Designing a minibinder for a phage connector protein

The target is the phage gp6-like head-tail connector protein from Blastomonas.

Target sequence: MWLSPVSVTAAQAEPVDLAKAKQYLRIDAGDESFDDEVETFIAASRAEIEQICNTRMITQDVMLVASSFADLEHLPIGPVQDIVTIQYVNTDGVEQLLAAENYELVAGVLDAQIIGVPGFVWPTIASRADAVRVTVSVGYGDASTDVPRDLYFVILQAIRAKFEGREIAIEHMLVNHRIWLA

Starting binder sequence: SEEELRKELRELLEKLAEIFKKIAPDGEDSELPEEFAEFAKDALKEDSFDDGMDIIDELIEEAYKLSKSAESTDLASEFEKEYMEWWEKFEEEN

Here is the predicted structure of the unmutated complex.
Amino acid sequence: MWLSPVSVTAAQAEPVDLAKAKQYLRIDAGDESFDDEVETFIAASRAEIEQICNTRMITQDVMLVASSFADLEHLPIGPVQDIVTIQYVNTDGVEQLLAAENYELVAGVLDAQIIGVPGFVWPTIASRADAVRVTVSVGYGDASTDVPRDLYFVILQAIRAKFEGREIAIEHMLVNHRIWLA
Amino acid sequence: SEEELRKELRELLEKLAEIFKKIAPDGEDSELPEEFAEFAKDALKEDSFDDGMDIIDELIEEAYKLSKSAESTDLASEFEKEYMEWWEKFEEEN
């Protein structure tokens, strides 16, 4: 069972920059009167879509918390780029760092998992909801151009819907980009 | 060129109409919305980039709402990718 992800190192940019959002909204580049509002809608749209998809748009580090090493078979967030650390609570209640040479990432855009290397046996852990702690780097990449173009368009449409004060069928538009939690 | 961009936008509108024919169930949903037909006709006559883009924005959302299968969802998604490539080119030239 996975708990909610915890931000460790935030993304350094939004997936849609202010200039592009304004172009889509047909606001003149020199007209700065809506800049704060549009920036708010960029962040709100990105956050909403990340929550629906269980993804992160721009590269960032998050900590994932689980009760068991068996949960590593299906990571609850993506796209996973790299494993930063794995920590666990042993049967004495002491946090341990798992040596990195013992595991590897099997990367998939929406279905990443972590496996032990041949011959490795997962240590015995405490019976706790938070016994396993995995820090990963996640995101489509560092730049807006790394975001899939259909997903990028959905982000733009969400921004426009907020700007116009209307609803949009956003979940229908995200089906191909969503990580389904068990 | 602007003329090439207008031609490509017209082709995108026609492709979107064909996608709606594929994702609509037989019978009731085989008809394109009357609003789509009128908007597409007006955009093609007046060569308005804004009108064409507004039609595509509205109809992409509708296409997803009507999609009842992975196949029809993929049609909408692939159209979005193609449209976004066009839109990026349009914004670079304007």

Structures and binding changes alike come from a model's assessment of each variant's interface, not from measurement.

1. Problem: What does Y64→S, in the binder's helix 3, do to binding? Solution: It is predicted to impair binding greatly, and the starting design remains the parent sequence. The Y64 ring lies against target H172 and M173, and with serine the model finds no reliable placement for the binder. At this stage, the interface seems to depend on the broad surface that tyrosine provides.

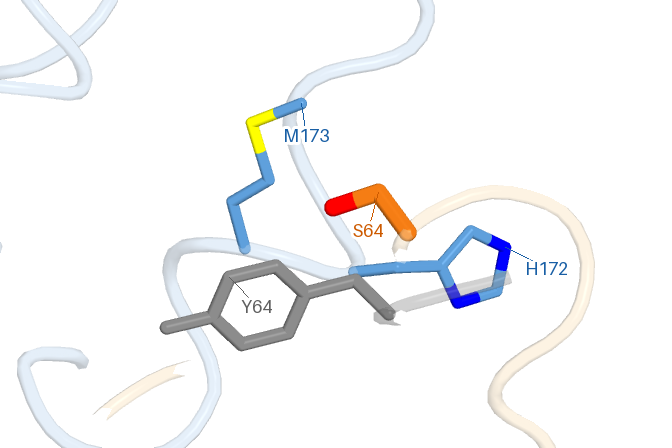
Binder edit Y64→S beside target H172 and M173, with the old side chain gray, the new one orange and target residues blue. Here and below, any dashes link polar atoms that lie close in one sampled model; the text goes by what most predictions agree on, which may be fewer bonds.

2. Problem: How does E80→M, in helix 4, fare? Solution: Computed binding goes up sharply, and this candidate becomes the parent sequence. E80 touches target D150 and F153, which puts two negative charges close together. Methionine keeps both neighbors and also reaches target V154, so the gain probably comes from relieving repulsion and giving a hydrophobic patch a nonpolar partner. Nearby, binder S77 moves its hydrogen bond from target D150 to N176.

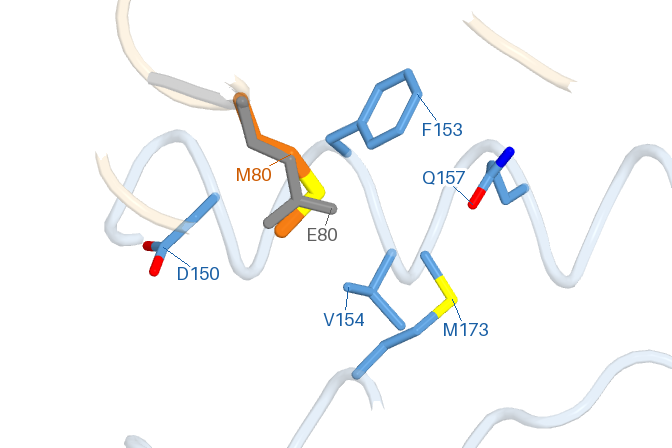
Binder edit E80→M with target D150, F153, V154, Q157 and M173.

3. Problem: What follows from D50→Y in helix 3? Solution: Predicted affinity is essentially unchanged, so the parent sequence stays. D50 forms a salt bridge with target R26, whereas tyrosine only rests against that arginine. Either the ring makes up for the lost charge pair, or the pair contributes little.

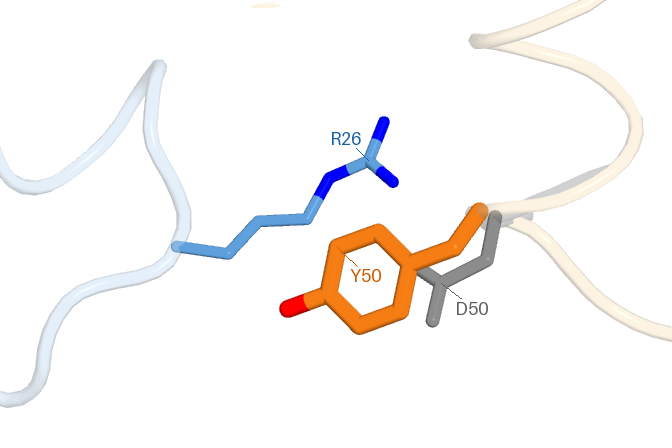
Binder edit D50→Y next to target R26.

4. Problem: What is the effect of M53→Q in helix 3? Solution: The edit is expected to reduce affinity and is dropped. Both side chains only graze target R26, and binder D50 even gains a backbone hydrogen bond with it, so the contacts do not explain the decline. Methionine may support the binder's own packing better than polar glutamine does.

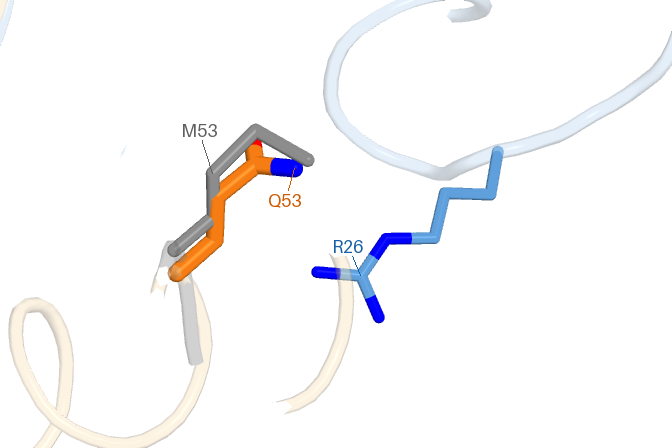
Binder edit M53→Q near target R26.

5. Problem: How does a candidate do with G27→A in a loop, Y64→S in helix 3 and M84→V in helix 4? Solution: The combination is expected to enhance affinity, and all three edits enter the parent sequence. Binder position 27 has no lasting target contact before or after. S64 still meets target H172 and M173, while V84 keeps target R149, Y152 and F153 but no longer reaches L156. Elsewhere, binder M80 trades target V154 for M173, and binder T73 picks up target V175. No single edit can take the credit. Serine at 64 is now tolerated, perhaps because M80 or the accompanying edits make the tyrosine less necessary.

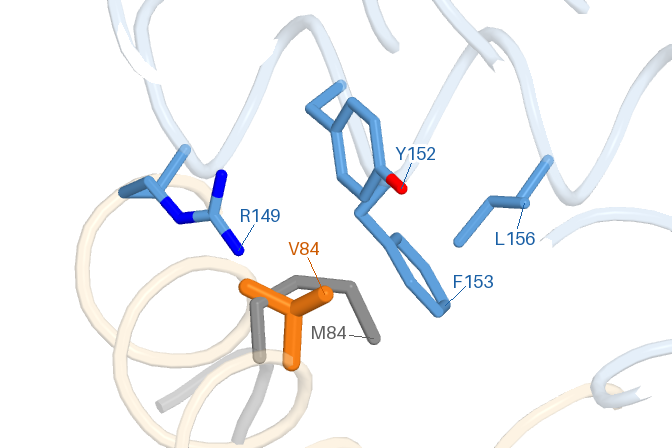
Binder edit M84→V with target R149, Y152, F153 and L156.

6. Problem: What does D50→Y do in helix 3 of this new parent sequence? Solution: Computed binding holds about level, and the edit is not kept. Tyrosine again gives up the salt bridge to target R26 while staying in contact with it. The same result in two backgrounds suggests that this charge is dispensable.

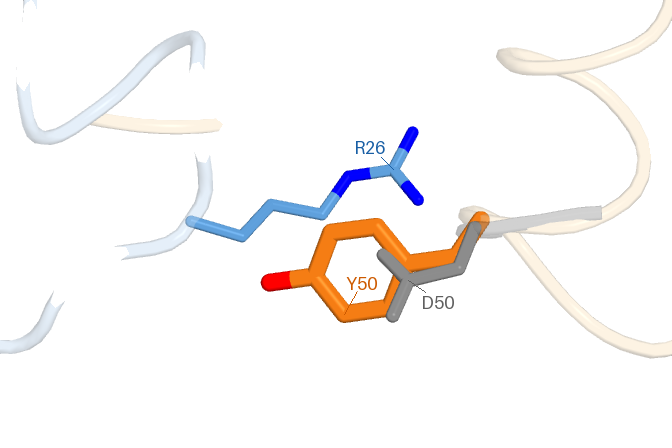
Binder edit D50→Y beside target R26.

7. Problem: What happens when D50→Y is joined by E58→D in helix 3 and E91→A in helix 4? Solution: Computed binding goes down, and the parent sequence stands. Y50 stays against target R26, and neither acid at binder position 58 steadily touches the target. E91 lies against target Q23, whereas alanine makes a backbone hydrogen bond with it. Since D50→Y alone is neutral, the cost may lie in the lost packing at 91 or in aspartate's weaker helix preference at 58, but this candidate cannot separate them.

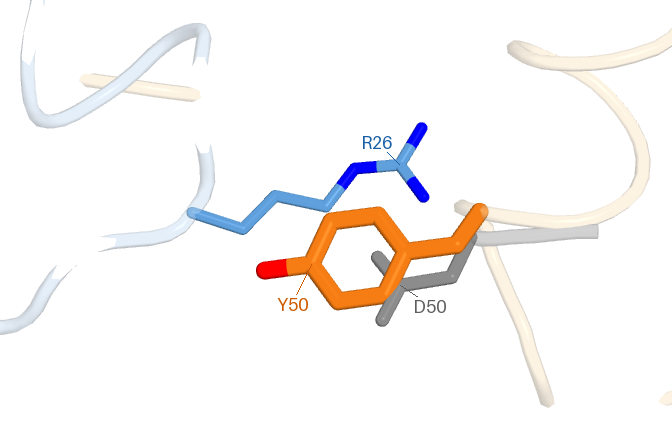
Binder edit D50→Y with target R26.

8. Problem: How does binding respond to I60→V in helix 3, with K81→L and V84→Y in helix 4? Solution: A large drop in affinity is predicted, and the edits are discarded. In the parent sequence, I60 touches target F153, K81 lies along target R149 and D150, and V84 fits against target R149, Y152 and F153. The candidate has no dependable bound structure. Tyrosine might crowd its site, leucine removes a positive charge near an acid, and valine shortens a hydrophobic contact; any of these could contribute.

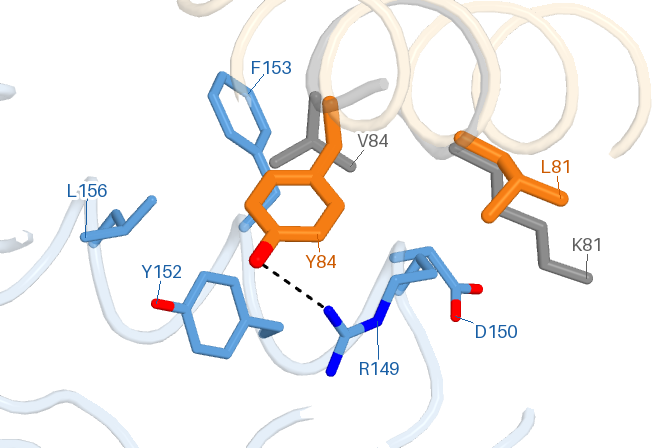
Binder edits V84→Y and K81→L with target R149, D150, Y152, F153 and L156.

9. Problem: What comes of D54→A in helix 3, together with W87→F and E88→K in helix 4? Solution: The set is predicted to impair binding severely and is not adopted. Binder D54 pairs with target R26 and R160, binder E88 pairs with target R149, and binder W87 spans target K20, Q23, Y24 and L156. The edited binder cannot be placed with confidence. Plausibly, removing both acids, putting lysine near an arginine and shrinking the ring together cost too much.

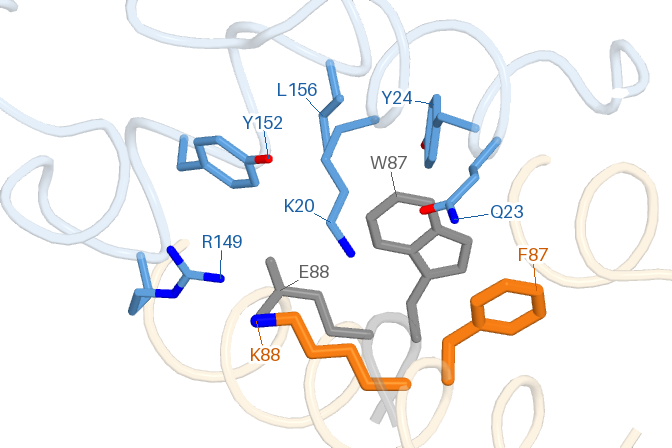
Binder edits W87→F and E88→K, laid onto the parent sequence's pose, with target K20, Q23, Y24, R149, Y152 and L156.

10. Problem: What does M53→Q do in helix 3 of the current parent sequence? Solution: Computed binding goes down steeply, so methionine stays. M53 only brushes target R26, and glutamine brushes both R26 and R160. Binder K65 loses touch with target A169, while binder D57 gains packing against target Q157. These small shifts hardly account for so large an effect, which may instead reflect a structural role for M53.

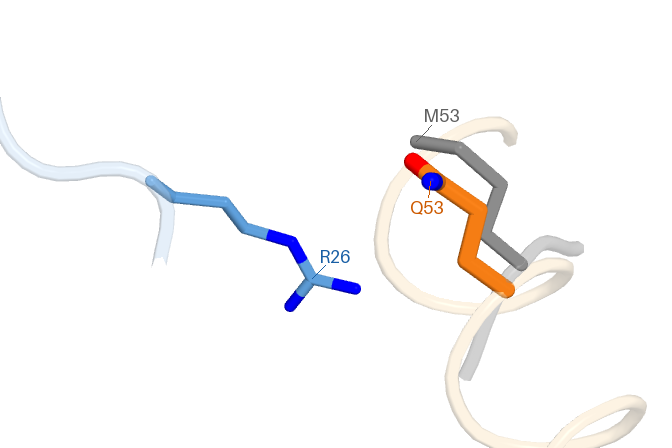
Binder edit M53→Q beside target R26.

11. Problem: How do D50→E, D54→P and K65→Y, all in helix 3, fare together? Solution: They are expected to reduce affinity greatly, and none is retained. E50 preserves the salt bridge to target R26, and Y65 keeps target H172 but loses A169. P54 gives up the bridges to target R26 and R160 and makes no steady contact in their place. Because proline also disrupts helices, it is the likeliest cause, although it is not tested alone.

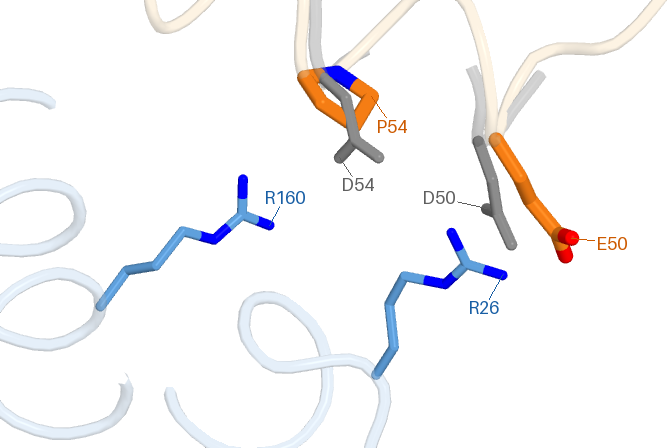
Binder edits D50→E and D54→P with target R26 and R160.

12. Problem: What does W87→F, in helix 4, do by itself? Solution: It is predicted to impair binding, and the parent sequence keeps tryptophan. Phenylalanine still touches target Q23 and Y24 but loses K20 and L156. The larger double ring appears better suited to spanning this patch.

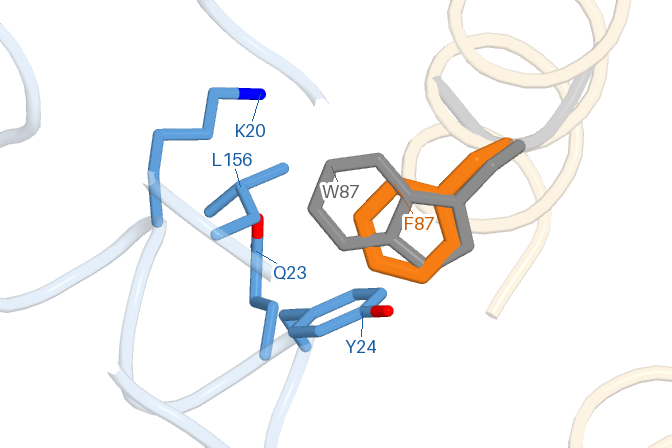
Binder edit W87→F with target K20, Q23, Y24 and L156.

13. Problem: How does Y83→Q, in helix 4, affect the complex? Solution: Predicted affinity falls a long way, and the edit is set aside. Y83 sits against target F153, and with glutamine the model settles on no convincing binding arrangement. A flexible polar amide is probably a poor substitute for contact between two aromatic rings.

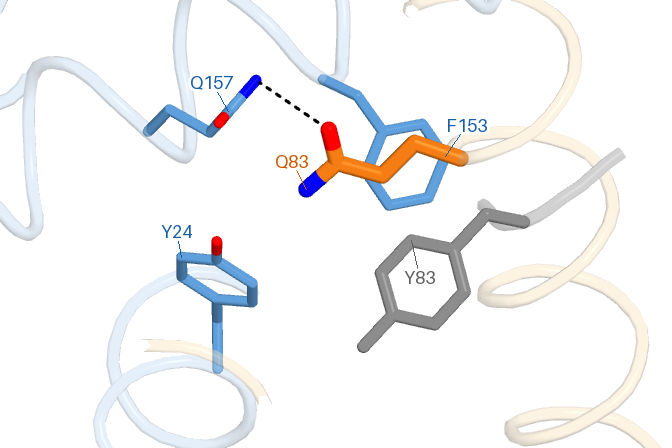
Binder edit Y83→Q with target Y24, F153 and Q157.

14. Problem: What is the result of D50→F in helix 3? Solution: Computed binding scarcely moves, and the parent sequence is unchanged. Like tyrosine, phenylalanine lies against target R26 without the salt bridge, and binder D57 gains a hydrogen bond to target Q157. Position 50 seems to accept either an acid or an aromatic ring.

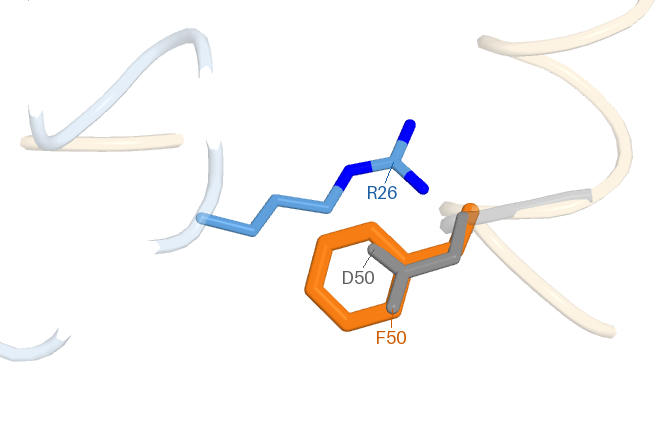
Binder edit D50→F next to target R26.

15. Problem: What happens with I60→L and S64→G in helix 3, plus V84→I in helix 4? Solution: This candidate is expected to reduce affinity and is not carried forward. L60 retains target F153, but I84 loses it, and G64 only skims target H172 and M173. Binder E61 also loses its hydrogen bond to the backbone of target A169, and binder K65 parts from target A169 and H172. Glycine may loosen this stretch of helix, though the effects of the three edits cannot be separated.

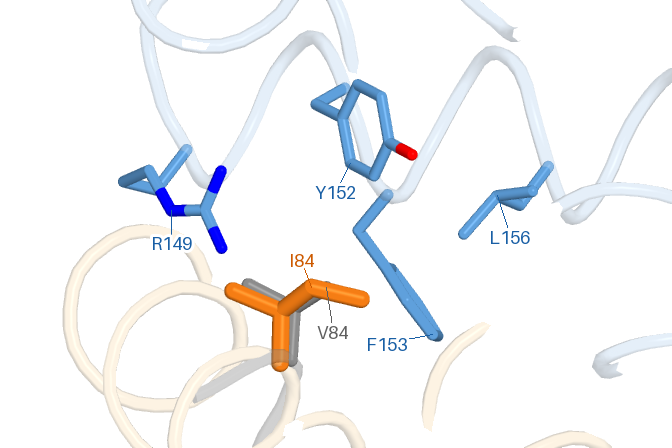
Binder edit V84→I with target R149, Y152, F153 and L156.

The best design is candidate 5, which carries G27→A, Y64→S, E80→M and M84→V. It is predicted to bind far better than the starting design, with a confidently modelled interface.

Final binder sequence: SEEELRKELRELLEKLAEIFKKIAPDAEDSELPEEFAEFAKDALKEDSFDDGMDIIDELIEEASKLSKSAESTDLASEFMKEYVEWWEKFEEEN

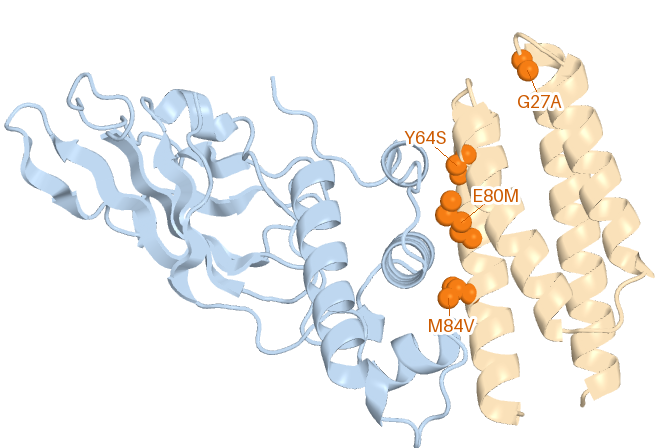
The final complex, with the target pale blue, the binder pale orange and the side chains that differ from the start as orange spheres.

For this target, the predictions favor a binder whose helices 3 and 4 surround target F153 with nonpolar surface, supplied by I60, M80, Y83 and V84. Single edits give the firmest guidance: methionine rather than glutamate at binder position 80 beside target D150, tyrosine rather than glutamine at 83, and tryptophan rather than phenylalanine at 87. Binder M53 is also favored, despite its slight contact.

Around that center, the favored design sets acids against target arginines: binder D54 with R26 and R160, binder D57 with R160, binder E61 with R166, and binder E88 with R149. None of these pairs is tested in isolation. Binder position 50 accepts an acid or an aromatic ring, while serine at 64 is tolerated only alongside the other retained edits. The predictions argue against like charges facing each other and, less certainly because the edits come in groups, against proline at 54, glycine at 64 and a bulky ring at 84.